User: The target is the Bacteriophage SP-beta YorD domain-containing protein from Agrobacterium.

Target sequence: MLSHDELTLCIKLQYPDTKHMVDYFVAMPVDAASGQQTGQAFIAKWNIADTAQPTGQDIEGYESTFATVLSEFRSTQARLARLPNISARQLWLMAKNIGITKSAILTSLDSLADQDEAETLRIELTEPPLNGYERFSPAVERLRLMQSIPEEQFDDLWAWASQIE

Starting minibinder: MKKKLEKVLKKLQKLFKKAFKSGDTDEIFEVLEYAAEVLNRDFGDDLTLKGKVAVNDDGSIPLVEFFTKNDKSLLKGISDKDGDHTVDYQV

Computed backbone of the complex, before any changes:
Amino acid sequence: MLSHDELTLCIKLQYPDTKHMVDYFVAMPVDAASGQQTGQAFIAKWNIADTAQPTGQDIEGYESTFATVLSEFRSTQARLARLPNISARQLWLMAKNIGITKSAILTSLDSLADQDEAETLRIELTEPPLNGYERFSPAVERLRLMQSIPEEQFDDLWAWASQIE
Amino acid sequence: MKKKLEKVLKKLQKLFKKAFKSGDTDEIFEVLEYAAEVLNRDFGDDLTLKGKVAVNDDGSIPLVEFFTKNDKSLLKGISDKDGDHTVDYQV
């Protein structure tokens, strides 16, 4: 079953010269109370006069035709869903939980060979983004690597931190 | 650019509220197409738009939403089944 974004991705792959929200609109059935998808996403409007709209059968075939791209997209979305943006408070409490102070992390930047990178990273870590820290942002990945924490362990810590009230 | 975008989003907010009140899915899609055209035309160099539309079992449209390329919500319209309609935007 293709989500709204998964169907949009497939149409772009099949019709690379087209633009979602101009040449076509995608919709998906949802449960009114929960907002959860209840059925196959579909093409709600097709504004391309010289190109036939994909049929329901064509769309059903997309799972097979674009299986590799869909698998990669779904894996990425699943990771993003488990690893939401976290606040500055949550990030530094995460560090404290594993015995690393905010001060120690910021001081360690002085030891980086590239001090232009160090200053960028200092800004990124001390000036929290409006929508919180992104797990896969370059700054957060650099921090993980500096602390020599494996991805799986860091993801678990991040998920834990996202639950801090 | 923030003031210009906010002015456009405020106009789109009014149009979506009117379209939701009508309950006419064709009117909602007309506003969607207009919004996409205006946002792409006037801000396309600075924004890459994505859109999302949800549909209830009865064919009504409870949700329309526009995003930037970084999945930041730009404008979100929600229509509940009790006739309350909200449209919010974020610059």

Model: All structures and binding changes here are computed predictions, not measurements.

User: What do Val53Phe and Asn56Asp do to the binder?

Model: Predicted binding is about the same. In the first strand, Phe53 keeps valine's backbone pairing with target Met28 and reaches target Met21, Phe25 and Val26, but loses a backbone hydrogen bond to target His4. Loop position 56 remains peripheral.

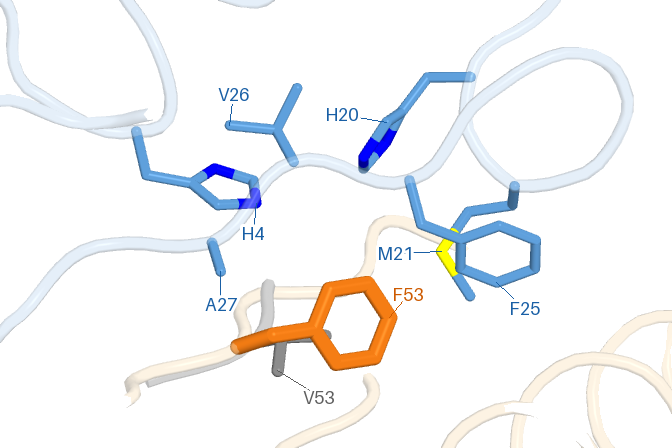
Val53Phe near target Met21, Phe25 and Val26, with the old side chain gray, the new orange and target residues blue. The close-ups each come from a single predicted structure, whose polar contacts are dashed; a bond that most other predictions lack is treated as absent in the text.

User: What about Leu32Met, Val53Ile and Gln90Lys?

Model: No real change in binding is expected. In the second helix, Met32 only grazes target Phe25, which leucine rested against. Ile53 retains contact with target Ala27 and Met28 but not His4, while position 90 stays off the interface.

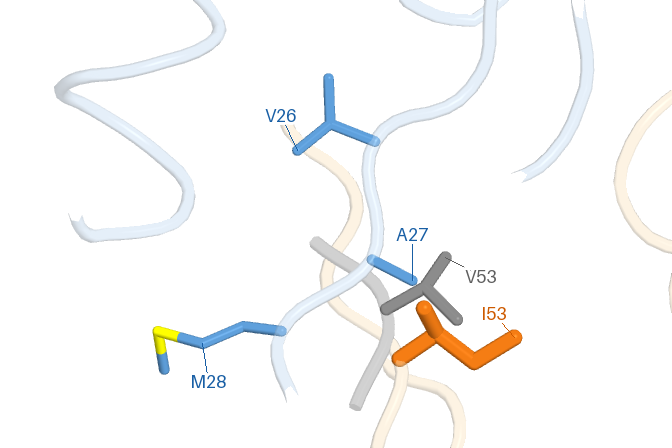
Val53Ile beside target Val26, Ala27 and Met28.

User: And Gly51Leu with Ala54Met?

Model: This design is predicted to match the parent sequence. Leu51 adds nonpolar contact with target Met21 and Phe25, and Met54 meets target Val30 as alanine did. The strand appears to have room for larger side chains without benefiting from these.

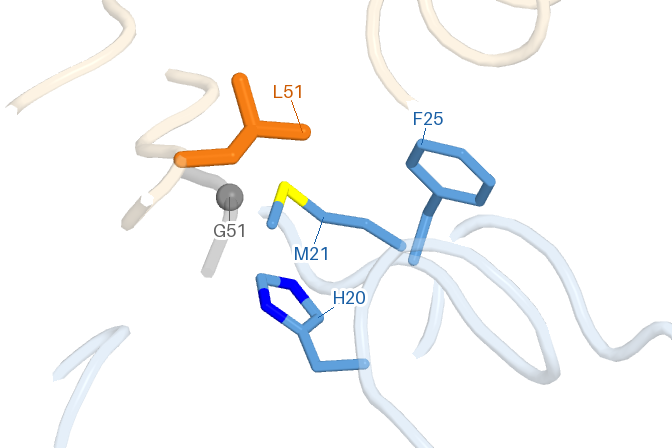
Gly51Leu near target His20, Met21 and Phe25.

User: How do Glu33Ser and Ala54Ser fare?

Model: Expected binding holds steady. Ser33, in the second helix, still touches target Phe25 but gives up glutamate's salt bridge to target Lys45 and hydrogen bond to Asn47, so those links seem dispensable here. Ser54 still meets target Val30.

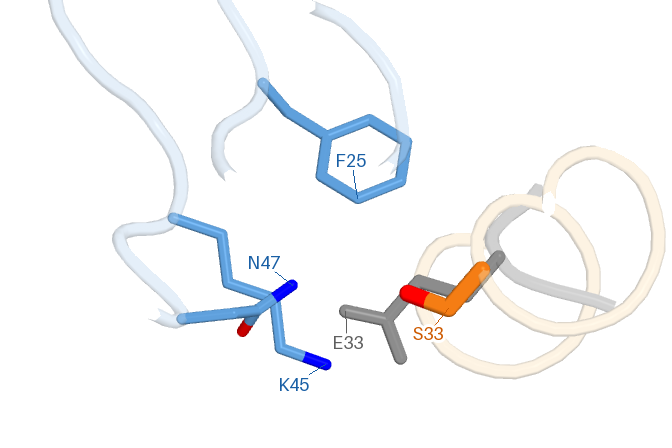
Glu33Ser with target Phe25, Lys45 and Asn47.

User: What follows from Phe29Gly, Asp57Arg and Phe66Met?

Model: The design is expected to be a weaker binder, and its placement on the target is uncertain. In the parent sequence, helical Phe29 lies against target Phe25 and Ala44, and Phe66, in the second strand, against target Met21. Loop residue Asp57 has no lasting contact. Losing the aromatic rings is a plausible cause, though no replacement is isolated.

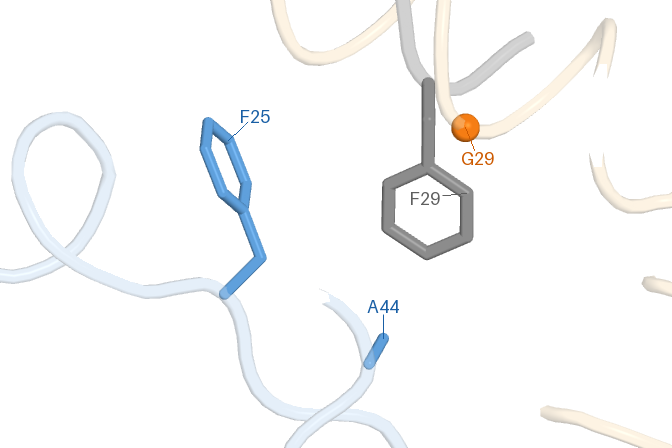
Phe29Gly by target Phe25 and Ala44.

User: What about Asn40Asp, Gly51His and Ala54Leu?

Model: Predicted binding hardly moves. Asp40, in the second helix, turns a faint contact with target Lys19 into a salt bridge. His51 hydrogen-bonds to target His20 and the Val26 backbone instead of His4, and Leu54 extends to target Met28. Binder Val55 loses target Phe42, but the contacts do not clearly explain the lack of gain.

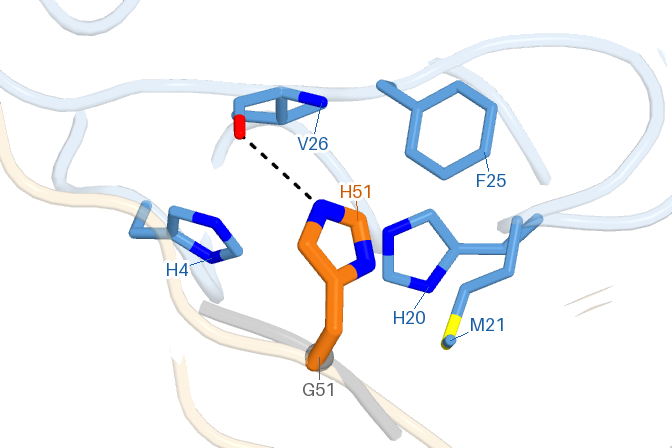
Gly51His among target His4, His20, Met21, Phe25 and Val26.

User: And Phe29His with Phe66Lys?

Model: A much weaker binder is expected, with no reliable bound arrangement. Polar side chains replace the rings that covered target Phe25, Ala44 and Met21. That patch probably needs hydrophobic partners, although the two positions again change together.

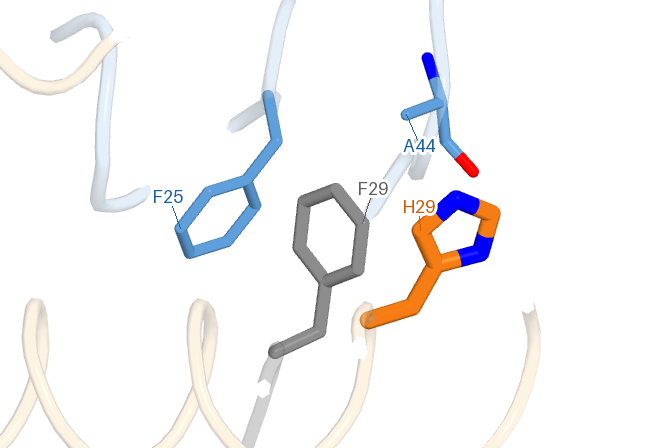
Phe29His near target Phe25 and Ala44.

User: What do Ala36Asp and Pro62Val do?

Model: They leave predicted binding roughly level. In the second helix, Asp36 keeps alanine's contact with target Met21 and adds a salt bridge to target Lys19. Loop residue Val62 loses proline's light touch on target Val30. Again, pairing a charge with Lys19 brings no evident benefit.

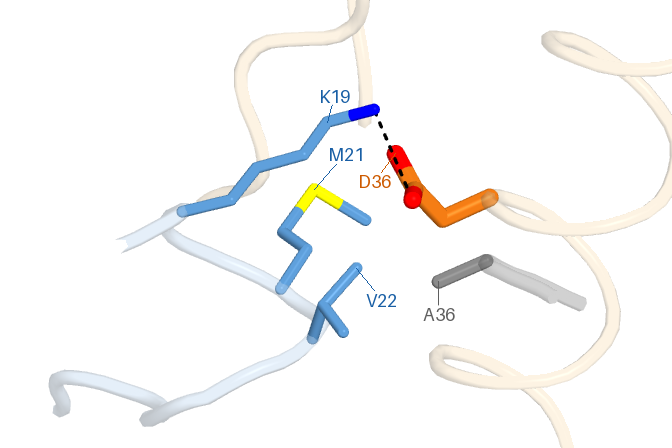
Ala36Asp beside target Lys19, Met21 and Val22.

User: How about Ala36Ser with Val53Ile?

Model: This is expected to be a much stronger binder, and it becomes the parent sequence. Ser36 stays against target Met21 and adds a hydrogen bond to its backbone, as a small hydroxyl can in close quarters. Ile53 keeps valine's contacts and also reaches target Phe25. Ile53 appeared earlier without a gain, which hints at serine or the combination, but neither is isolated.

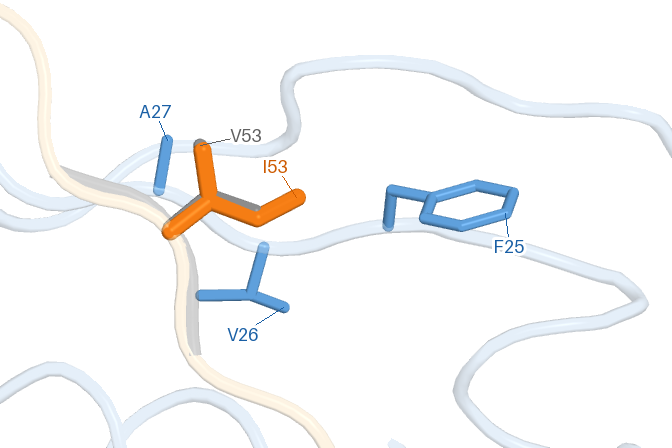
Val53Ile against target Phe25, Val26 and Ala27.

User: What happens with Ser36Ala and Lys52Arg?

Model: Expected binding is far weaker. Ala36 still touches target Met21 but cannot make the hydroxyl's hydrogen bond. In the strand, Arg52 gains a salt bridge to target Asp5, while positions 52 and 54 both lose target Met28. This fits an important role for serine, though arginine may share responsibility.

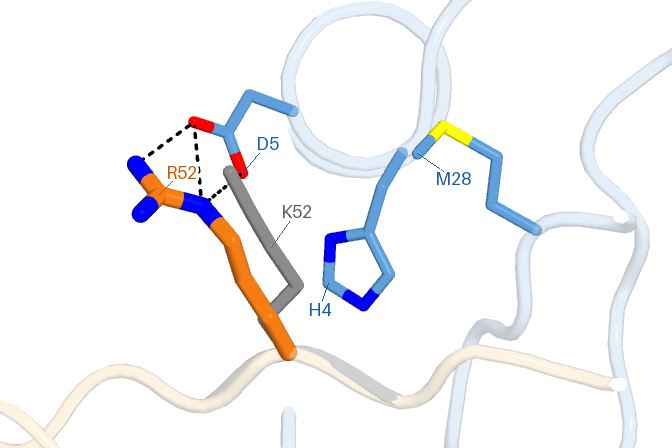
Lys52Arg with target His4, Asp5 and Met28.

User: And Leu32Lys, Ser36Tyr and Pro62Val?

Model: The prediction is a much weaker binder whose position cannot be assigned with confidence. Tyrosine may be too large for serine's place against target Met21, and lysine puts a charge where leucine skimmed target Phe25. Pro62Val, tolerated earlier, seems a less likely cause.

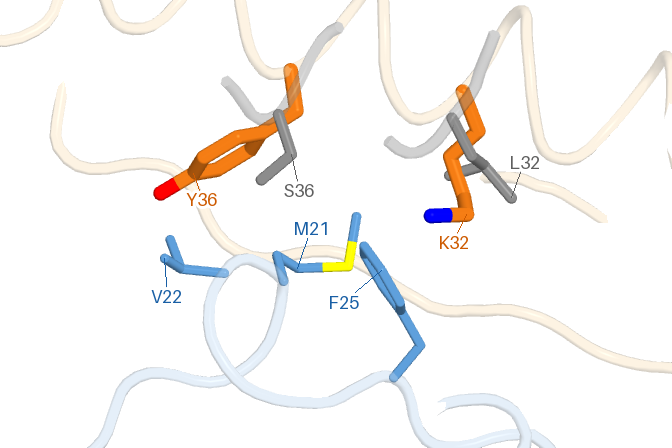
Ser36Tyr and Leu32Lys near target Met21, Val22 and Phe25.

User: What about Leu49Ile, Lys50Asp and Ala54Leu?

Model: A stronger binder is expected, and all three first-strand replacements enter the parent sequence. Asp50 hydrogen-bonds to target His20, which lysine only brushed, while Ile49 remains marginal. Leu54 covers target Met28 and Val30, as alanine did, with more nonpolar surface. Elsewhere, binder Leu32 and Ser36 settle against target Phe25, though some strand contacts disappear, including Ile53's bond to target His4. The new hydrogen bond may help, but credit belongs to the set.

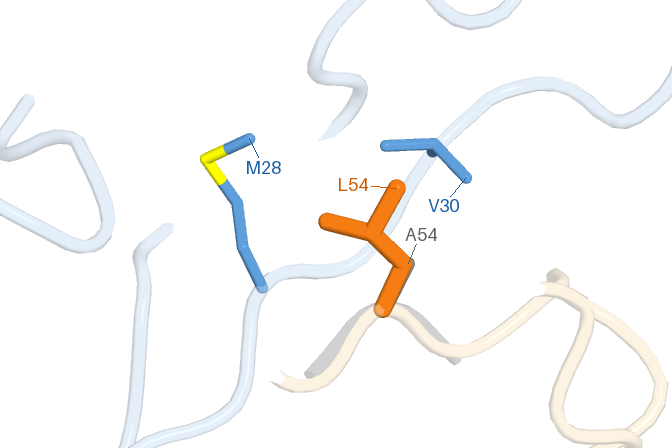
Ala54Leu beside target Met28 and Val30.

User: What do Tyr34Glu and Val91Ala change?

Model: Predicted binding is essentially unaffected. Neither position 34, in the second helix, nor 91, at the chain's end, holds a steady target contact before or after.

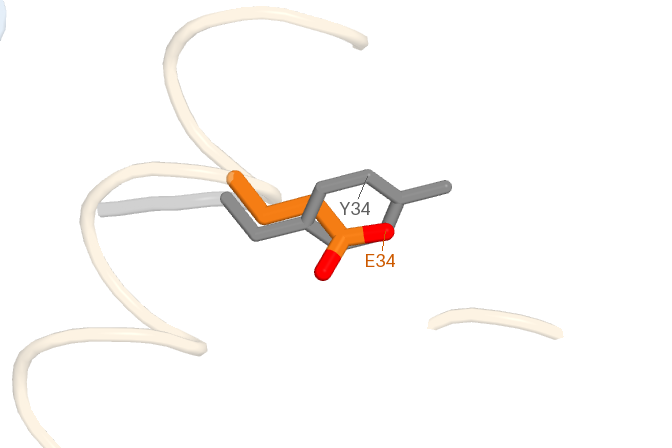
Tyr34Glu, with no target residue near enough to show.

User: How do Ser36His, Gly51Glu and Asp57Phe fare?

Model: This design is expected to be a far weaker binder. His36 touches target Met21 without serine's backbone hydrogen bond, and binder Asn40 and Asp50 lose their bonds to target Lys19 and His20. Glu51 brings a charge against target Met21, while Phe57 makes only glancing contacts. Added bulk at 36 or 51 may dislodge the binder from this target loop.

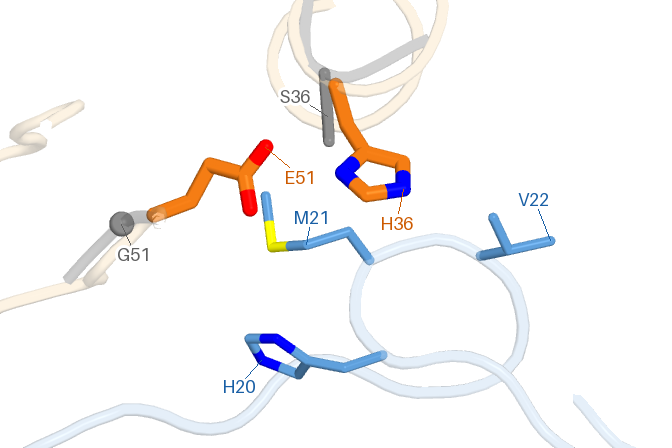
Ser36His and Gly51Glu near target His20, Met21 and Val22, with the old binder superimposed on the new pose.

User: And Glu33Arg with Asp50Leu?

Model: Much weaker binding is predicted. Arg33 keeps contact with target Phe25 but loses the salt bridge to target Lys45, and Leu50 loses the hydrogen bond to target His20. Since Ser33 was tolerated in an earlier background, the broken salt bridge alone seems insufficient. Repulsion from Lys45, the loss of Asp50, or both could matter.

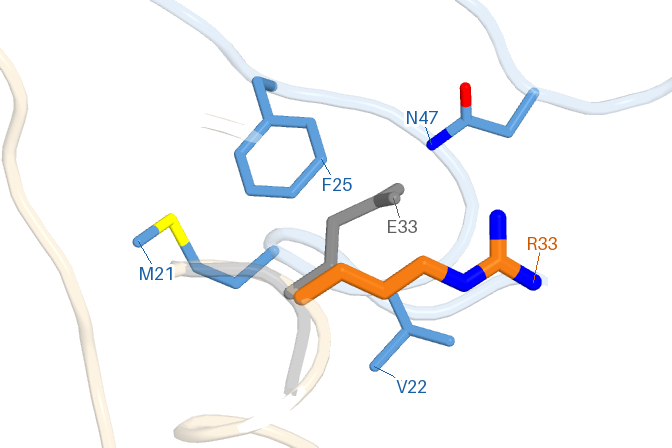
Glu33Arg near target Met21, Val22, Phe25 and Asn47, with the old binder superimposed on the new pose.

User: Which design is best overall, and what does this target want?

Model: The best carries Ala36Ser, Leu49Ile, Lys50Asp, Val53Ile and Ala54Leu. It is expected to be a much stronger binder than the start, with a confidently modelled interface.

Final sequence: MKKKLEKVLKKLQKLFKKAFKSGDTDEIFEVLEYASEVLNRDFGDDLTIDGKILVNDDGSIPLVEFFTKNDKSLLKGISDKDGDHTVDYQV

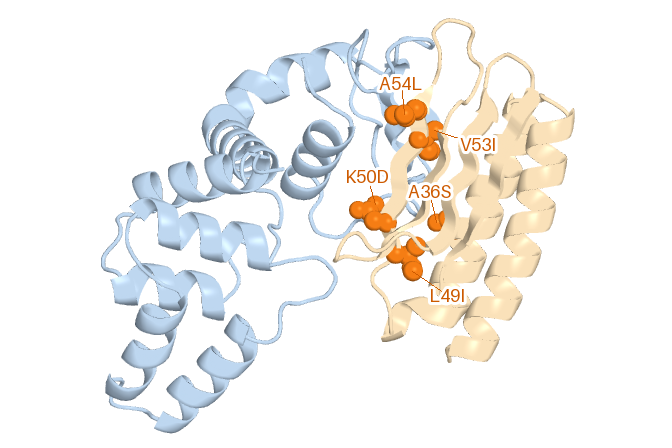
The final complex, with the target pale blue, the binder pale orange and side chains changed from the start as orange spheres.

The predictions favor hydrophobic cover for target Met21, Phe25 and Ala44, supplied by binder Phe29, Leu32, Ile53 and Phe66. They also favor a strand whose backbone, at Ile53 and Val55, pairs with target Met28 and Val30, with Leu54 lying over them.

At the target's Lys19 to Met21 loop, the favored partners are small and polar: binder Ser36 for the Met21 backbone and Asp50 for His20, with Asn40 meeting Lys19. Binder Glu33 complements target Lys45, though serine is tolerated there.

Because replacements come in groups, the cautions are inferences: avoid losing Phe29 and Phe66 together, bulky residues at 36, and positive charge at 32 or 33. Extra salt bridges to target Lys19 or Asp5 come with no predicted gain.